This site on the target, a DUF1433 domain-containing protein from Staphylococcus, sets a mixed chemical problem. Aromatic rings lie among acids, lysines and small polar side chains, so a binder must cover greasy surface, pair charges sensibly and keep polar groups satisfied. The binder here is an antibody Fv, with a heavy and a light chain.

All structures here are modelled, and each effect on binding comes from a computed interface score, not an experiment; whether any of these antibodies really binds is unknown.

Target sequence: MKHDEKQKESIIIYMKYNVKDYKEIKFEEHKENSLDGFVITGFINNDKTNTFSAHMWSEDDYQFEYLSTYSGYIAKNMPENPKSVSEIKKEQSNKEDKKKDD

Starting antibody, heavy then light chain: VH: QVQLVQSGAEVRKPGASVTVSCKTSGYTYGNNEVVWVRQAPGQGLEWMGVIHLHKPTKYFAQKFKGRVTLTRDTSTSTVFMELSSLRSDDTAIYYCARFGVVDNEEISAVKIIFWGQGTLVTVSS VL: DIVMTQSPLSLPVTPGEAASISCRSSQSVLLNDVLNLLDWYLQKPGQSPQLLIYLASNRLTGVPHRFSGSGSGTEFTLKISRVEAEDVGVYYCMQSLFTYTFGQGTKVEIK

Predicted structure:
């Protein structure tokens, strides 16, 4: 669905920015939450044990912002305070504005 | 080390509101969410909701939507849980908790391992 | 929502005997056919919960080997091979595949 493709792009942005040695991603399942939101699952770097579950909550208008469920491998390859998708996009927009001013 | 220190016990009448604070310190690898869990006397653990320490993200168990408000003060690393329209069956110990990385010889994971001391909230007339 | 059901809810044991606690989920908690997002917590009297077993079968460092977890998908078991006095308390399974849901708890007591 079109909603999944936008969120998959956000998950990729998040992984590229936050996860050391990120190389590639494969998405596996879309699961509906009977209570709230949905989940997209997958794994990185061609290793199913490097698994994640990305949550899209109604409180975030169903937009992916950060991982809360993932393997210890992913945890050990992220900084202590990873940036959210919104923070990453804001940082990238600020860099573009500085280039225009220079 | 990660620590979570909660505010003291509270007594309230039905219909009132209560706020429990949870001050956290220390760095942990992994998720920077604060989890709220309660336990009524003689009952099991019940998840209430989550608030992120640094991001606007919050989410709640359906049972508590509309009655629980989670806020934070990033300058003091303190989160607040407010429960409104209190009833006698809201009498419980309220816990805040945080994630950390756990390991053994085979696998590591991100799990809830840091717990506050608990805050008793008593709702009685 | 994912409902977690434990049995028994009360488990009096004689010291030195084995104990077995069952946990069943209303839906599979197996992530990507690899990880069971099922953890076991122990709450000793007067204390906050503490993690004991994670991802169905993995002992947290420092947890005695008399504790073992097993199962997959929807059915899980925690065993204590020889119960000691320090093992008394309430044992909870918890799923984290989709939000967080605790089982009702199993109170283990020395009889």
């Amino acid at each position: 669905m079109k909603h999944d493709e936008k969120q998959k792009e956000s998950i990729i942005i998040y992984m590229k920015y936050n996860v050391k040695d990120y190389k590639e991603i494969k998405f596996e399942e879309h699961k509906e939450n009977s209570l709230d939101g949905f989940v997209i699952t997958g794994f990185i770097n061609n290793d199913k044990t490097n698994t994640f579950s990305a949550h899209m909550w109604s409180e975030d208008d169903y937009q992916f912002e950060y991982l809360s469920t993932y393997s210890g491998y992913i945890a050990k390859n992220m900084p202590e305070n990873p940036k959210s998708v919104s923070e990453i996009k804001k940082e990238q927009s600020n860099k573009e504005d500085k280039k225009k001013d220079d | 080390q990660v620590q979570l220190v909660q505010s003291g016990a509270e007594v309230r009448k039905p219909g009132a509101s209560v706020t429990v604070s949870c001050k956290t310190s220390g760095y942990t690898y992994g998720n920077n969410e604060v989890v709220w869990v309660r336990q009524a006397p003689g009952q099991g653990l019940e998840w209430m909701g989550v608030i992120h320490l640094h991001k606007p993200t919050k989410y709640f168990a359906q049972k508590f939507k509309g009655r629980v408000t989670l806020t934070r003060d990033t300058s003091t690393s303190t989160v607040f849980m407010e429960l409104s329209s209190l009833r006698s069956d809201d009498t419980a110990i309220y816990y805040c908790a945080r994630f950390g990385v756990v390991d053994n010889e085979e696998i590591s994971a991100v799990k809830i391992i840091f717990w506050g001391q608990g805050t008793l909230v008593t709702v009685s007339s | 929502d994912i409902v977690m059901t434990q049995s028994p809810l009360s488990l009096p044991v004689t010291p030195g005997e084995a104990a077995s606690i069952s946990c069943r989920s209303s839906q599979s908690v197996l992530l990507n056919d690899v990880l069971n997002l099922l953890d076991w917590y122990l709450q000793k009297p007067g204390q906050s919960p503490q993690l004991l077993i994670y991802l169905a079968s993995n002992r947290l460092t420092g947890v005695p080997h008399r504790f073992s977890g097993s199962g997959s998908g929807t059915e899980f078991t925690l065993k204590i091979s020889r119960v000691e006095a320090e093992d008394v308390g309430v044992y909870y399974c918890m799923q984290s595949l989709f939000t967080y849901t605790f089982g009702q708890g199993t109170k283990v007591e020395i009889k």

Residues are numbered sequentially along each chain. The starting design is the first reference, and a step replaces the reference only if it ranks better.

## Step 1: heavy-chain 27, light-chain 98

What happens with arginine in place of heavy-chain Tyr27 (CDR-H1) and arginine in place of light-chain Phe98 (CDR-L3)?

Prediction: The pair is tolerated, level with the reference, which stays. Heavy-chain Arg27 still lies against target Glu80 and adds a salt bridge to it. Light-chain Phe98 covered target Asn33 and Val39; Arg98 makes only marginal contact there. The new charge pairing may offset the lost greasy contact.

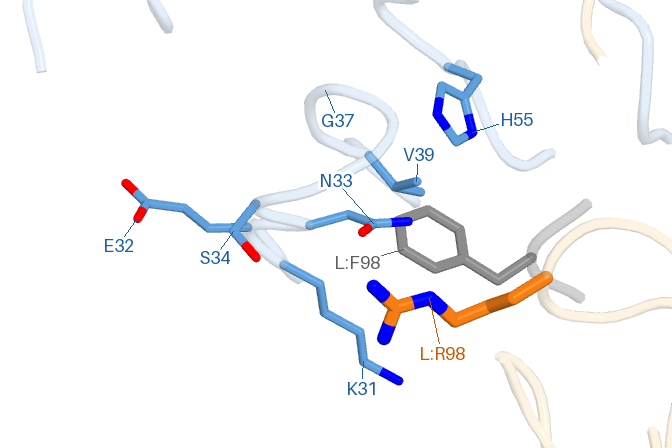
Arginine in place of light-chain Phe98, with the old side chain in gray, the new one in orange and target residues including Asn33 and Val39 in blue. In every panel, a dashed line is a polar contact in that particular model; some don't hold up in repeat predictions, and the text doesn't count them.

## Step 2: heavy-chain 55 and 57

Two CDR-H2 positions shrink: serine in place of heavy-chain Lys55 and serine in place of heavy-chain Thr57. Does binding suffer?

Prediction: No clear change; the reference stays. Lys55 formed a salt bridge with target Glu87 and a hydrogen bond to the backbone of Pro82, and Ser55 has neither. Ser57 keeps the hydrogen bond to target Asp60. The contacts don't explain why losing the salt bridge costs so little.

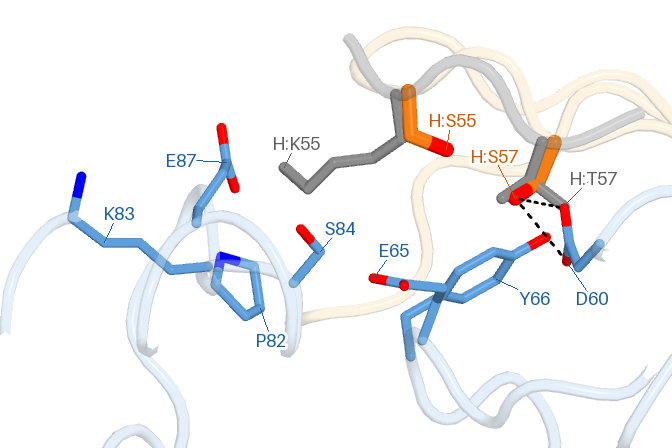
Serine in place of heavy-chain Lys55 and Thr57, with target residues including Asp60, Pro82 and Glu87.

## Step 3: heavy-chain 108, light-chain 30

Would longer side chains help, with glutamine in place of heavy-chain Ser108 (CDR-H3) and tyrosine in place of light-chain Leu30 (CDR-L1)?

Prediction: The modelled interface neither improves nor deteriorates, and the reference holds. Position 108 meets target Gly72 backbone to backbone, and this survives the mutation. Gln108 also reaches target Lys76, but the salt bridge from heavy-chain Asp103 to that lysine disappears, a plausible trade-off. Light-chain position 30 touches the target only slightly either way.

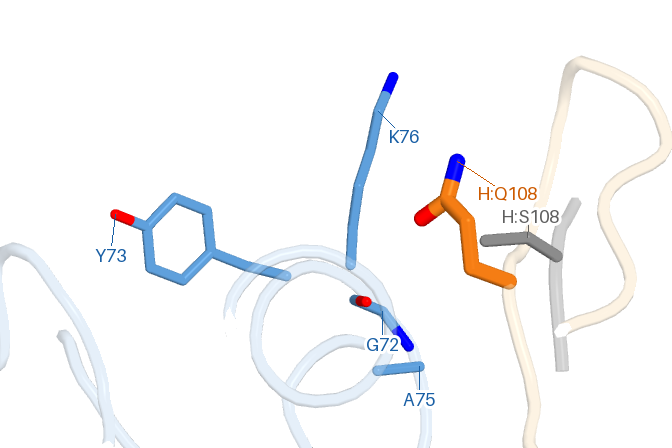
Glutamine in place of heavy-chain Ser108, with target residues including Gly72 and Lys76.

## Step 4: light-chain 34 and 97

Can more greasy bulk help the light chain, with isoleucine in place of Val34 (CDR-L1) and phenylalanine in place of Leu97 (CDR-L3)?

Prediction: It ranks about equal, so the reference is kept. Ile34 rests on target Lys48, as Val34 did, and reaches Thr49. Phe97 settles against target Lys31. These extra contacts involve largely polar or charged residues, which may be why they add little.

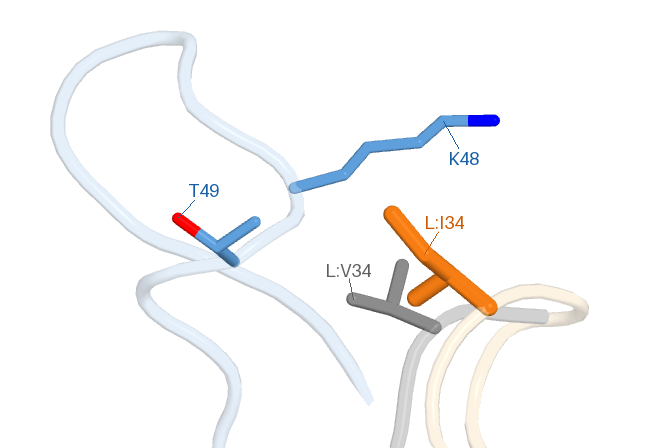
Isoleucine in place of light-chain Val34, with target residues Lys48 and Thr49.

## Step 5: position 32 in both chains

Aspartate replaces Asn32 in the heavy chain (CDR-H1) and Asn32 in the light chain (CDR-L1). What does the added negative charge do?

Prediction: The double mutation is tolerated, with no gain, and the reference stays. Heavy-chain Asn32 hydrogen-bonded to the backbone of target Glu80; Asp32 loses that bond. Light-chain Asp32 keeps hydrogen bonds to target Thr41 and the Gly42 backbone but loses the one to Thr51, and it sits near Glu28 and Glu29, where like charges should repel. Why this isn't penalized is unclear from the contacts.

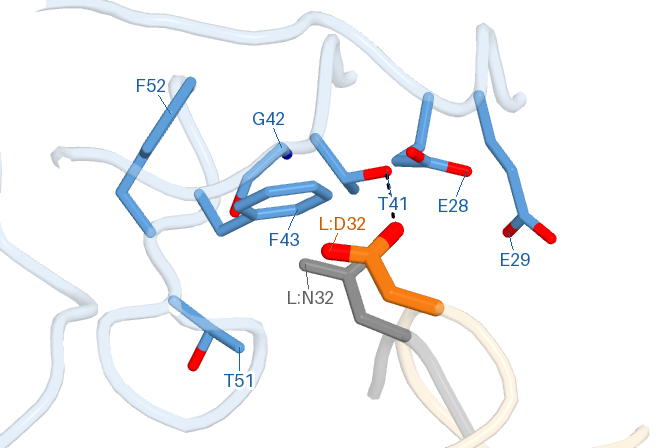
Aspartate in place of light-chain Asn32, with target residues including Glu28, Glu29, Thr41 and Gly42.

## Step 6: heavy-chain 108, light-chain 31

Now two side chains are cut back: alanine in place of heavy-chain Ser108 (CDR-H3) and alanine in place of light-chain Leu31 (CDR-L1). Is the interface weakened?

Prediction: Not noticeably; it ranks level and the reference remains. The whole pose shifts, though. Heavy-chain position 108 now pairs backbone to backbone with target Tyr70 instead of Gly72. Light-chain Leu31 covered target Thr41, Thr51 and Ser53, and Ala31 is too small to do so. With the pose moved, the result can't be pinned to either mutation.

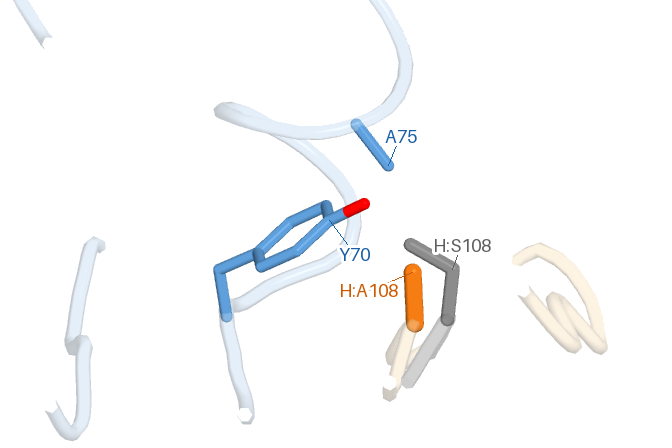
Alanine in place of heavy-chain Ser108, with the old binder laid onto the new pose and target residues Tyr70 and Ala75.

## Step 7: heavy-chain 27, light-chain 32

Arginine again replaces heavy-chain Tyr27, now with serine in place of light-chain Asn32. Does this pairing fare differently from the earlier one?

Prediction: Again there is no real difference, and the reference stands. Arg27 forms the same salt bridge with target Glu80. Light-chain Ser32 gives up the hydrogen bonds to target Thr41 and the Gly42 backbone, keeps the one to Thr51 and gains one to Glu28. One polar arrangement seems to substitute for another.

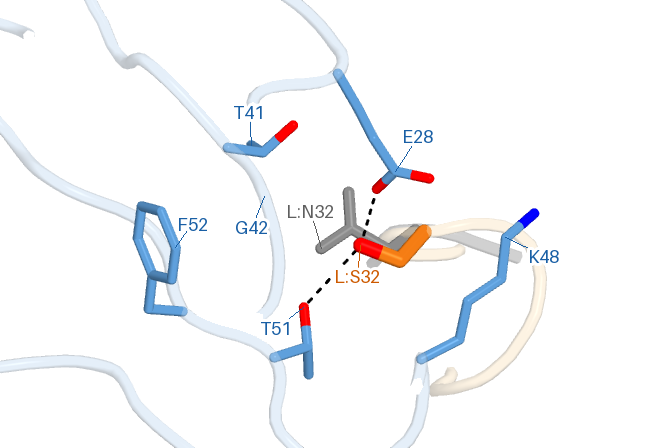
Serine in place of light-chain Asn32, with target residues including Glu28, Thr41, Gly42 and Thr51.

## Step 8: heavy-chain 31 and 110

How do two similar-sized swaps fare: aspartate in place of heavy-chain Asn31 (CDR-H1) and isoleucine in place of heavy-chain Val110 (CDR-H3)?

Prediction: The pair is damaging, with a large predicted loss, so the reference stays. In the reference, Asn31 hydrogen-bonds through its backbone to target Tyr70, and Val110 lies against the same tyrosine. The model can't place the mutant reliably, so no new contacts can be read, and the blame can't be divided between the two.

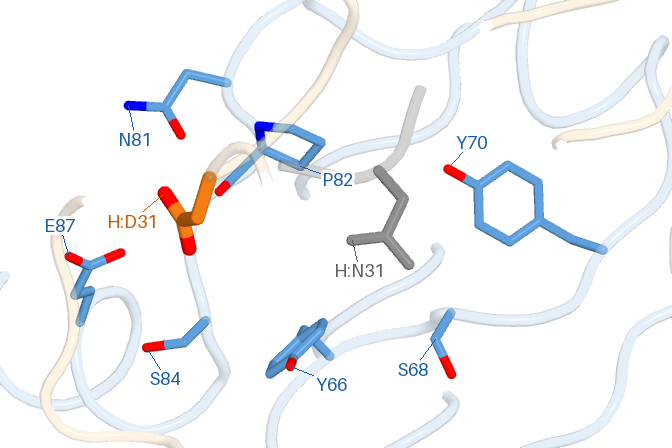
Aspartate in place of heavy-chain Asn31, laid onto the earlier design's pose, with target residues including Ser68 and Tyr70.

## Step 9: heavy-chain 53 and 101

What follows from arginine in place of heavy-chain Leu53 (CDR-H2) and leucine in place of heavy-chain Val101 (CDR-H3)?

Prediction: Binding is predicted to strengthen, and both mutations carry forward in the new reference. Position 53 has no steady target contact before or after. Val101 only grazed target Ala75 and Lys76, whereas Leu101 rests on Lys76, perhaps because it is larger. Heavy-chain Glu33 also gains a hydrogen bond to target Ser68. The two mutations were not tested apart.

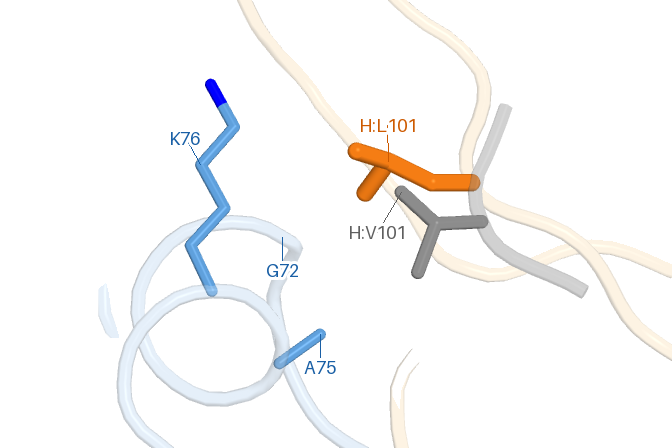
Leucine in place of heavy-chain Val101, with target residues Gly72, Ala75 and Lys76.

## Step 10: heavy-chain 99, light-chain 32

On the new reference, lysine goes in place of heavy-chain Phe99 (CDR-H3) and phenylalanine in place of light-chain Asn32. Better or worse?

Prediction: This ranks better, and both mutations join the reference. Phe99 had no steady target contact; Lys99 hydrogen-bonds to the backbone of target Ser68. Light-chain Phe32 gives up Asn32's hydrogen bond to the Gly42 backbone but spreads over target Glu28, Thr41, Gly42, Phe43, Lys48 and Thr51. A broad aromatic face plausibly suits this patch, though the credit remains shared.

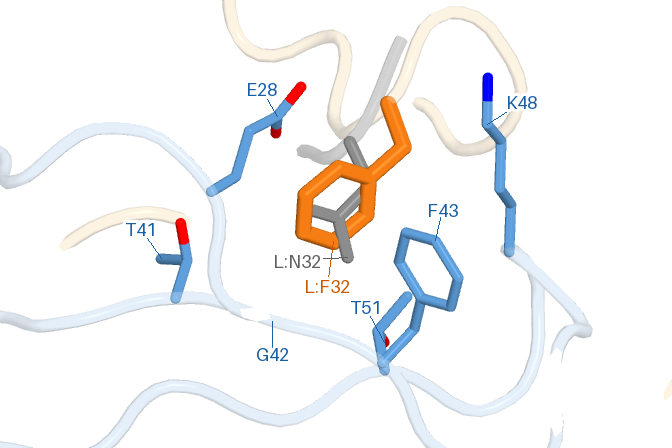
Phenylalanine in place of light-chain Asn32, with target residues including Thr41, Phe43, Lys48 and Thr51.

## Step 11: heavy-chain 109, light-chain 97

Tyrosine replaces heavy-chain Ala109 (CDR-H3), and asparagine replaces light-chain Leu97. What does the model make of it?

Prediction: A further predicted gain, so both mutations enter the reference. Ala109 merely brushed target Gly72; Tyr109 covers Tyr70 and Ser71 and hydrogen-bonds to Thr51. Light-chain position 97 makes only slight contact before and after. Tyrosine's size and its polar hydroxyl may both be of use here.

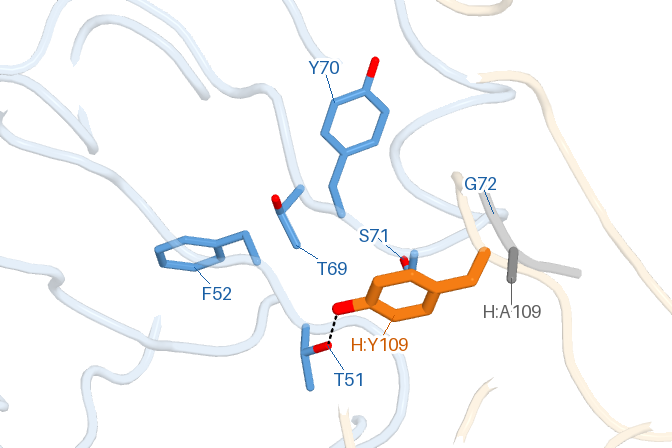
Tyrosine in place of heavy-chain Ala109, with target residues including Thr51, Tyr70 and Ser71.

## Step 12: heavy-chain 32, light-chain 32

Aspartate returns in place of heavy-chain Asn32, while tyrosine goes in place of light-chain Phe32. Is one extra hydroxyl on the ring harmless?

Prediction: The combination ranks worse, and the reference stays. Light-chain Tyr32 keeps target Glu28, Phe43 and Lys48 but loses Thr41, Gly42 and Thr51. Heavy-chain Asp32 again loses the hydrogen bond to the Glu80 backbone. The added hydroxyl may fit poorly, but either mutation could contribute.

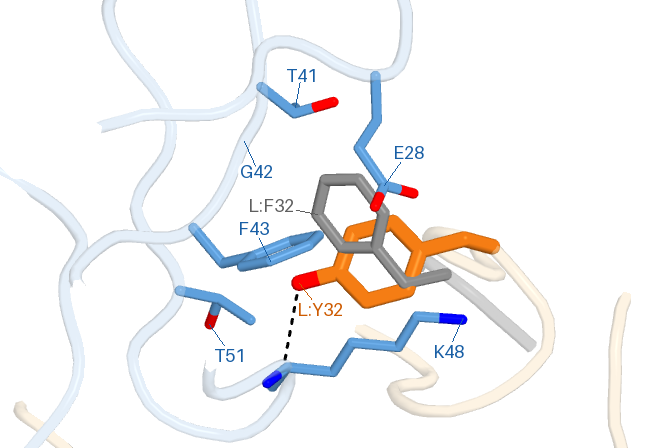
Tyrosine in place of light-chain Phe32, with target residues including Thr41, Gly42, Phe43 and Thr51.

## Step 13: heavy-chain 55 and 109

Can arginine in place of heavy-chain Lys55 keep the positive charge useful, alongside alanine in place of heavy-chain Tyr109?

Prediction: The modelled interface deteriorates, and the reference holds. Despite its charge, Arg55 loses the salt bridge to target Glu87 and the hydrogen bond to the Pro82 backbone, resting on Tyr66 and Ser84 instead. Ala109 is too small to keep the contacts with Thr51, Tyr70 and Ser71. Both losses may matter.

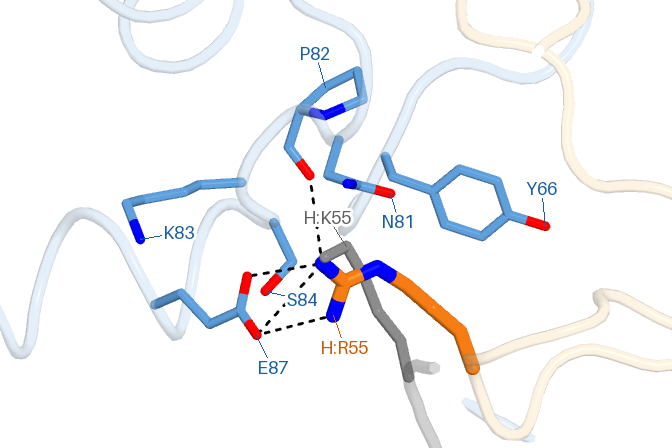
Arginine in place of heavy-chain Lys55, with target residues including Tyr66, Pro82, Ser84 and Glu87.

## Step 14: heavy-chain 59, light-chain 32

Phenylalanine replaces heavy-chain Tyr59 (CDR-H2), and aspartate replaces light-chain Phe32. What is the effect?

Prediction: Binding is predicted to weaken, so the reference is unchanged. Heavy-chain Phe59 still lies against target Trp57, as Tyr59 did. Light-chain Asp32 loses most of the aromatic coverage, keeps a hydrogen bond to Thr41 and sits near Glu28 and Glu29. Lost greasy contact and like-charge repulsion are the likelier causes.

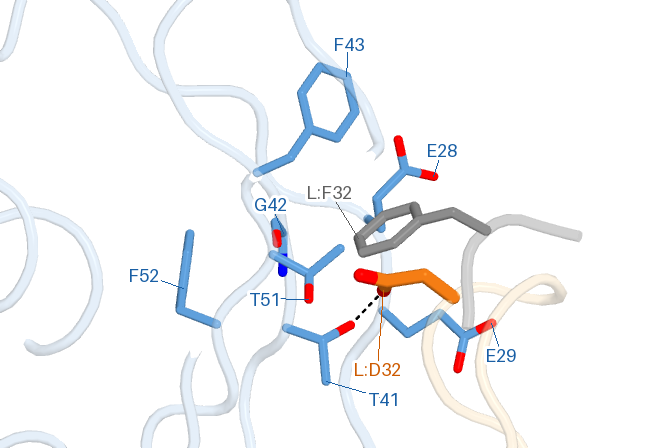
Aspartate in place of light-chain Phe32, with target residues including Glu28, Glu29, Thr41 and Phe43.

## Step 15: heavy-chain 58 and 109

How does the reference take leucine in place of heavy-chain Lys58 (CDR-H2) and glycine in place of heavy-chain Tyr109?

Prediction: Badly: the loss is large, and the reference stays. Position 58 grazes target Glu59 either way. Gly109 has no side chain to cover Tyr70 and Ser71 or to hydrogen-bond with Thr51, and heavy-chain Asn31 and Asn32 also lose hydrogen bonds to the target's backbone. The missing tyrosine is a plausible main cause, not a proven one.

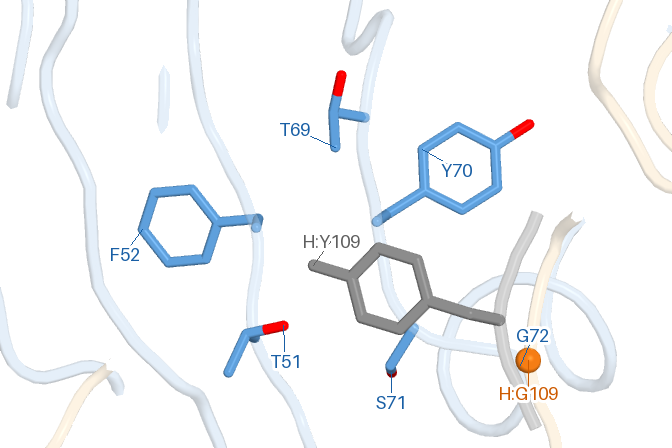
Glycine in place of heavy-chain Tyr109, with target residues including Thr51, Tyr70 and Ser71.

## Step 16: heavy-chain 30 and 109

Does a new ring make up for a lost one, with tyrosine in place of heavy-chain Gly30 (CDR-H1) and isoleucine in place of heavy-chain Tyr109?

Prediction: No, the pair ranks worse than the reference. Tyr30 gains contact with target Ser68 and Tyr70 and hydrogen bonds to the backbone of Leu67 and Ser68. Ile109, greasy but not aromatic, keeps only Ser71, and heavy-chain Asn31 loses its bonds to Ser68 and Tyr70. The new contacts apparently don't compensate.

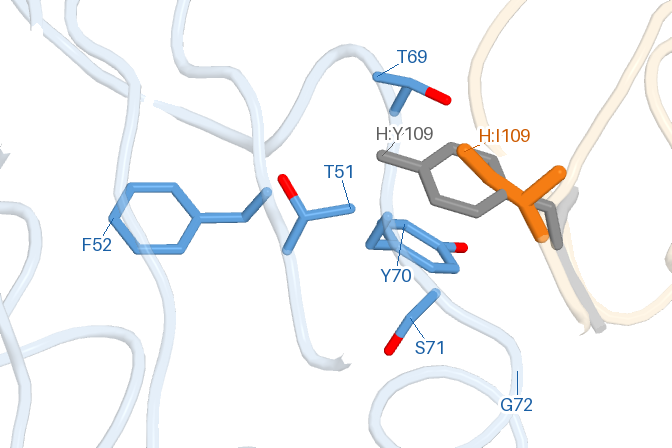
Isoleucine in place of heavy-chain Tyr109, with target residues including Thr51, Tyr70 and Ser71.

## The best design

The reference set at step 11 is the overall best, predicted to bind far more strongly than the start. Its heavy chain carries Arg53, Lys99, Leu101 and Tyr109; its light chain carries Phe32 and Asn97.

Best design, heavy then light chain: VH: QVQLVQSGAEVRKPGASVTVSCKTSGYTYGNNEVVWVRQAPGQGLEWMGVIHRHKPTKYFAQKFKGRVTLTRDTSTSTVFMELSSLRSDDTAIYYCARKGLVDNEEISYVKIIFWGQGTLVTVSS VL: DIVMTQSPLSLPVTPGEAASISCRSSQSVLLFDVLNLLDWYLQKPGQSPQLLIYLASNRLTGVPHRFSGSGSGTEFTLKISRVEAEDVGVYYCMQSNFTYTFGQGTKVEIK

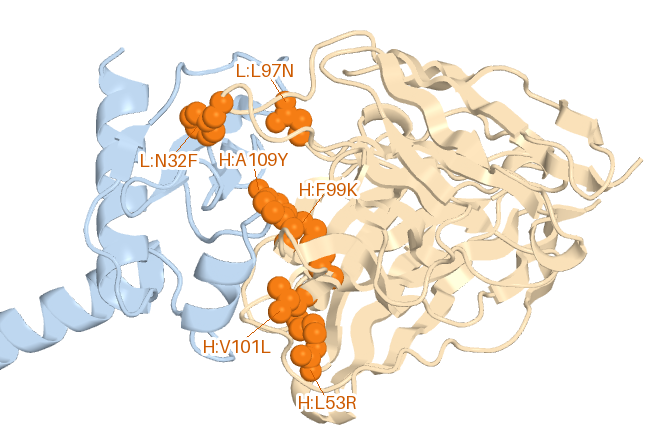
The whole final complex, target in pale blue and binder in pale orange, with the side chains that differ from the start as orange spheres.

## What this target wants from a binder

The predictions favor a large aromatic side chain with a polar tip at heavy-chain 109, over target Thr51, Tyr70 and Ser71. Alanine, glycine and isoleucine there all came with losses, though always beside a second mutation. At light-chain 32 they favor phenylalanine over the patch from Glu28 to Thr51. Tyrosine and aspartate ranked worse in its place, again in pairs, and an acid there faces Glu28 and Glu29.

Lysine at heavy-chain 99 and leucine at 101 arrived in winning pairs, so their individual value is likely but unproven. Heavy-chain Lys55 pairs with Glu87, yet its importance is uncertain: serine was tolerated in the starting design, while arginine lost ground only alongside alanine at 109. Heavy-chain 108 tolerates different side chains, fittingly for a backbone contact. Heavy-chain 31 and 110 are best left alone, since changing them together was heavily penalized.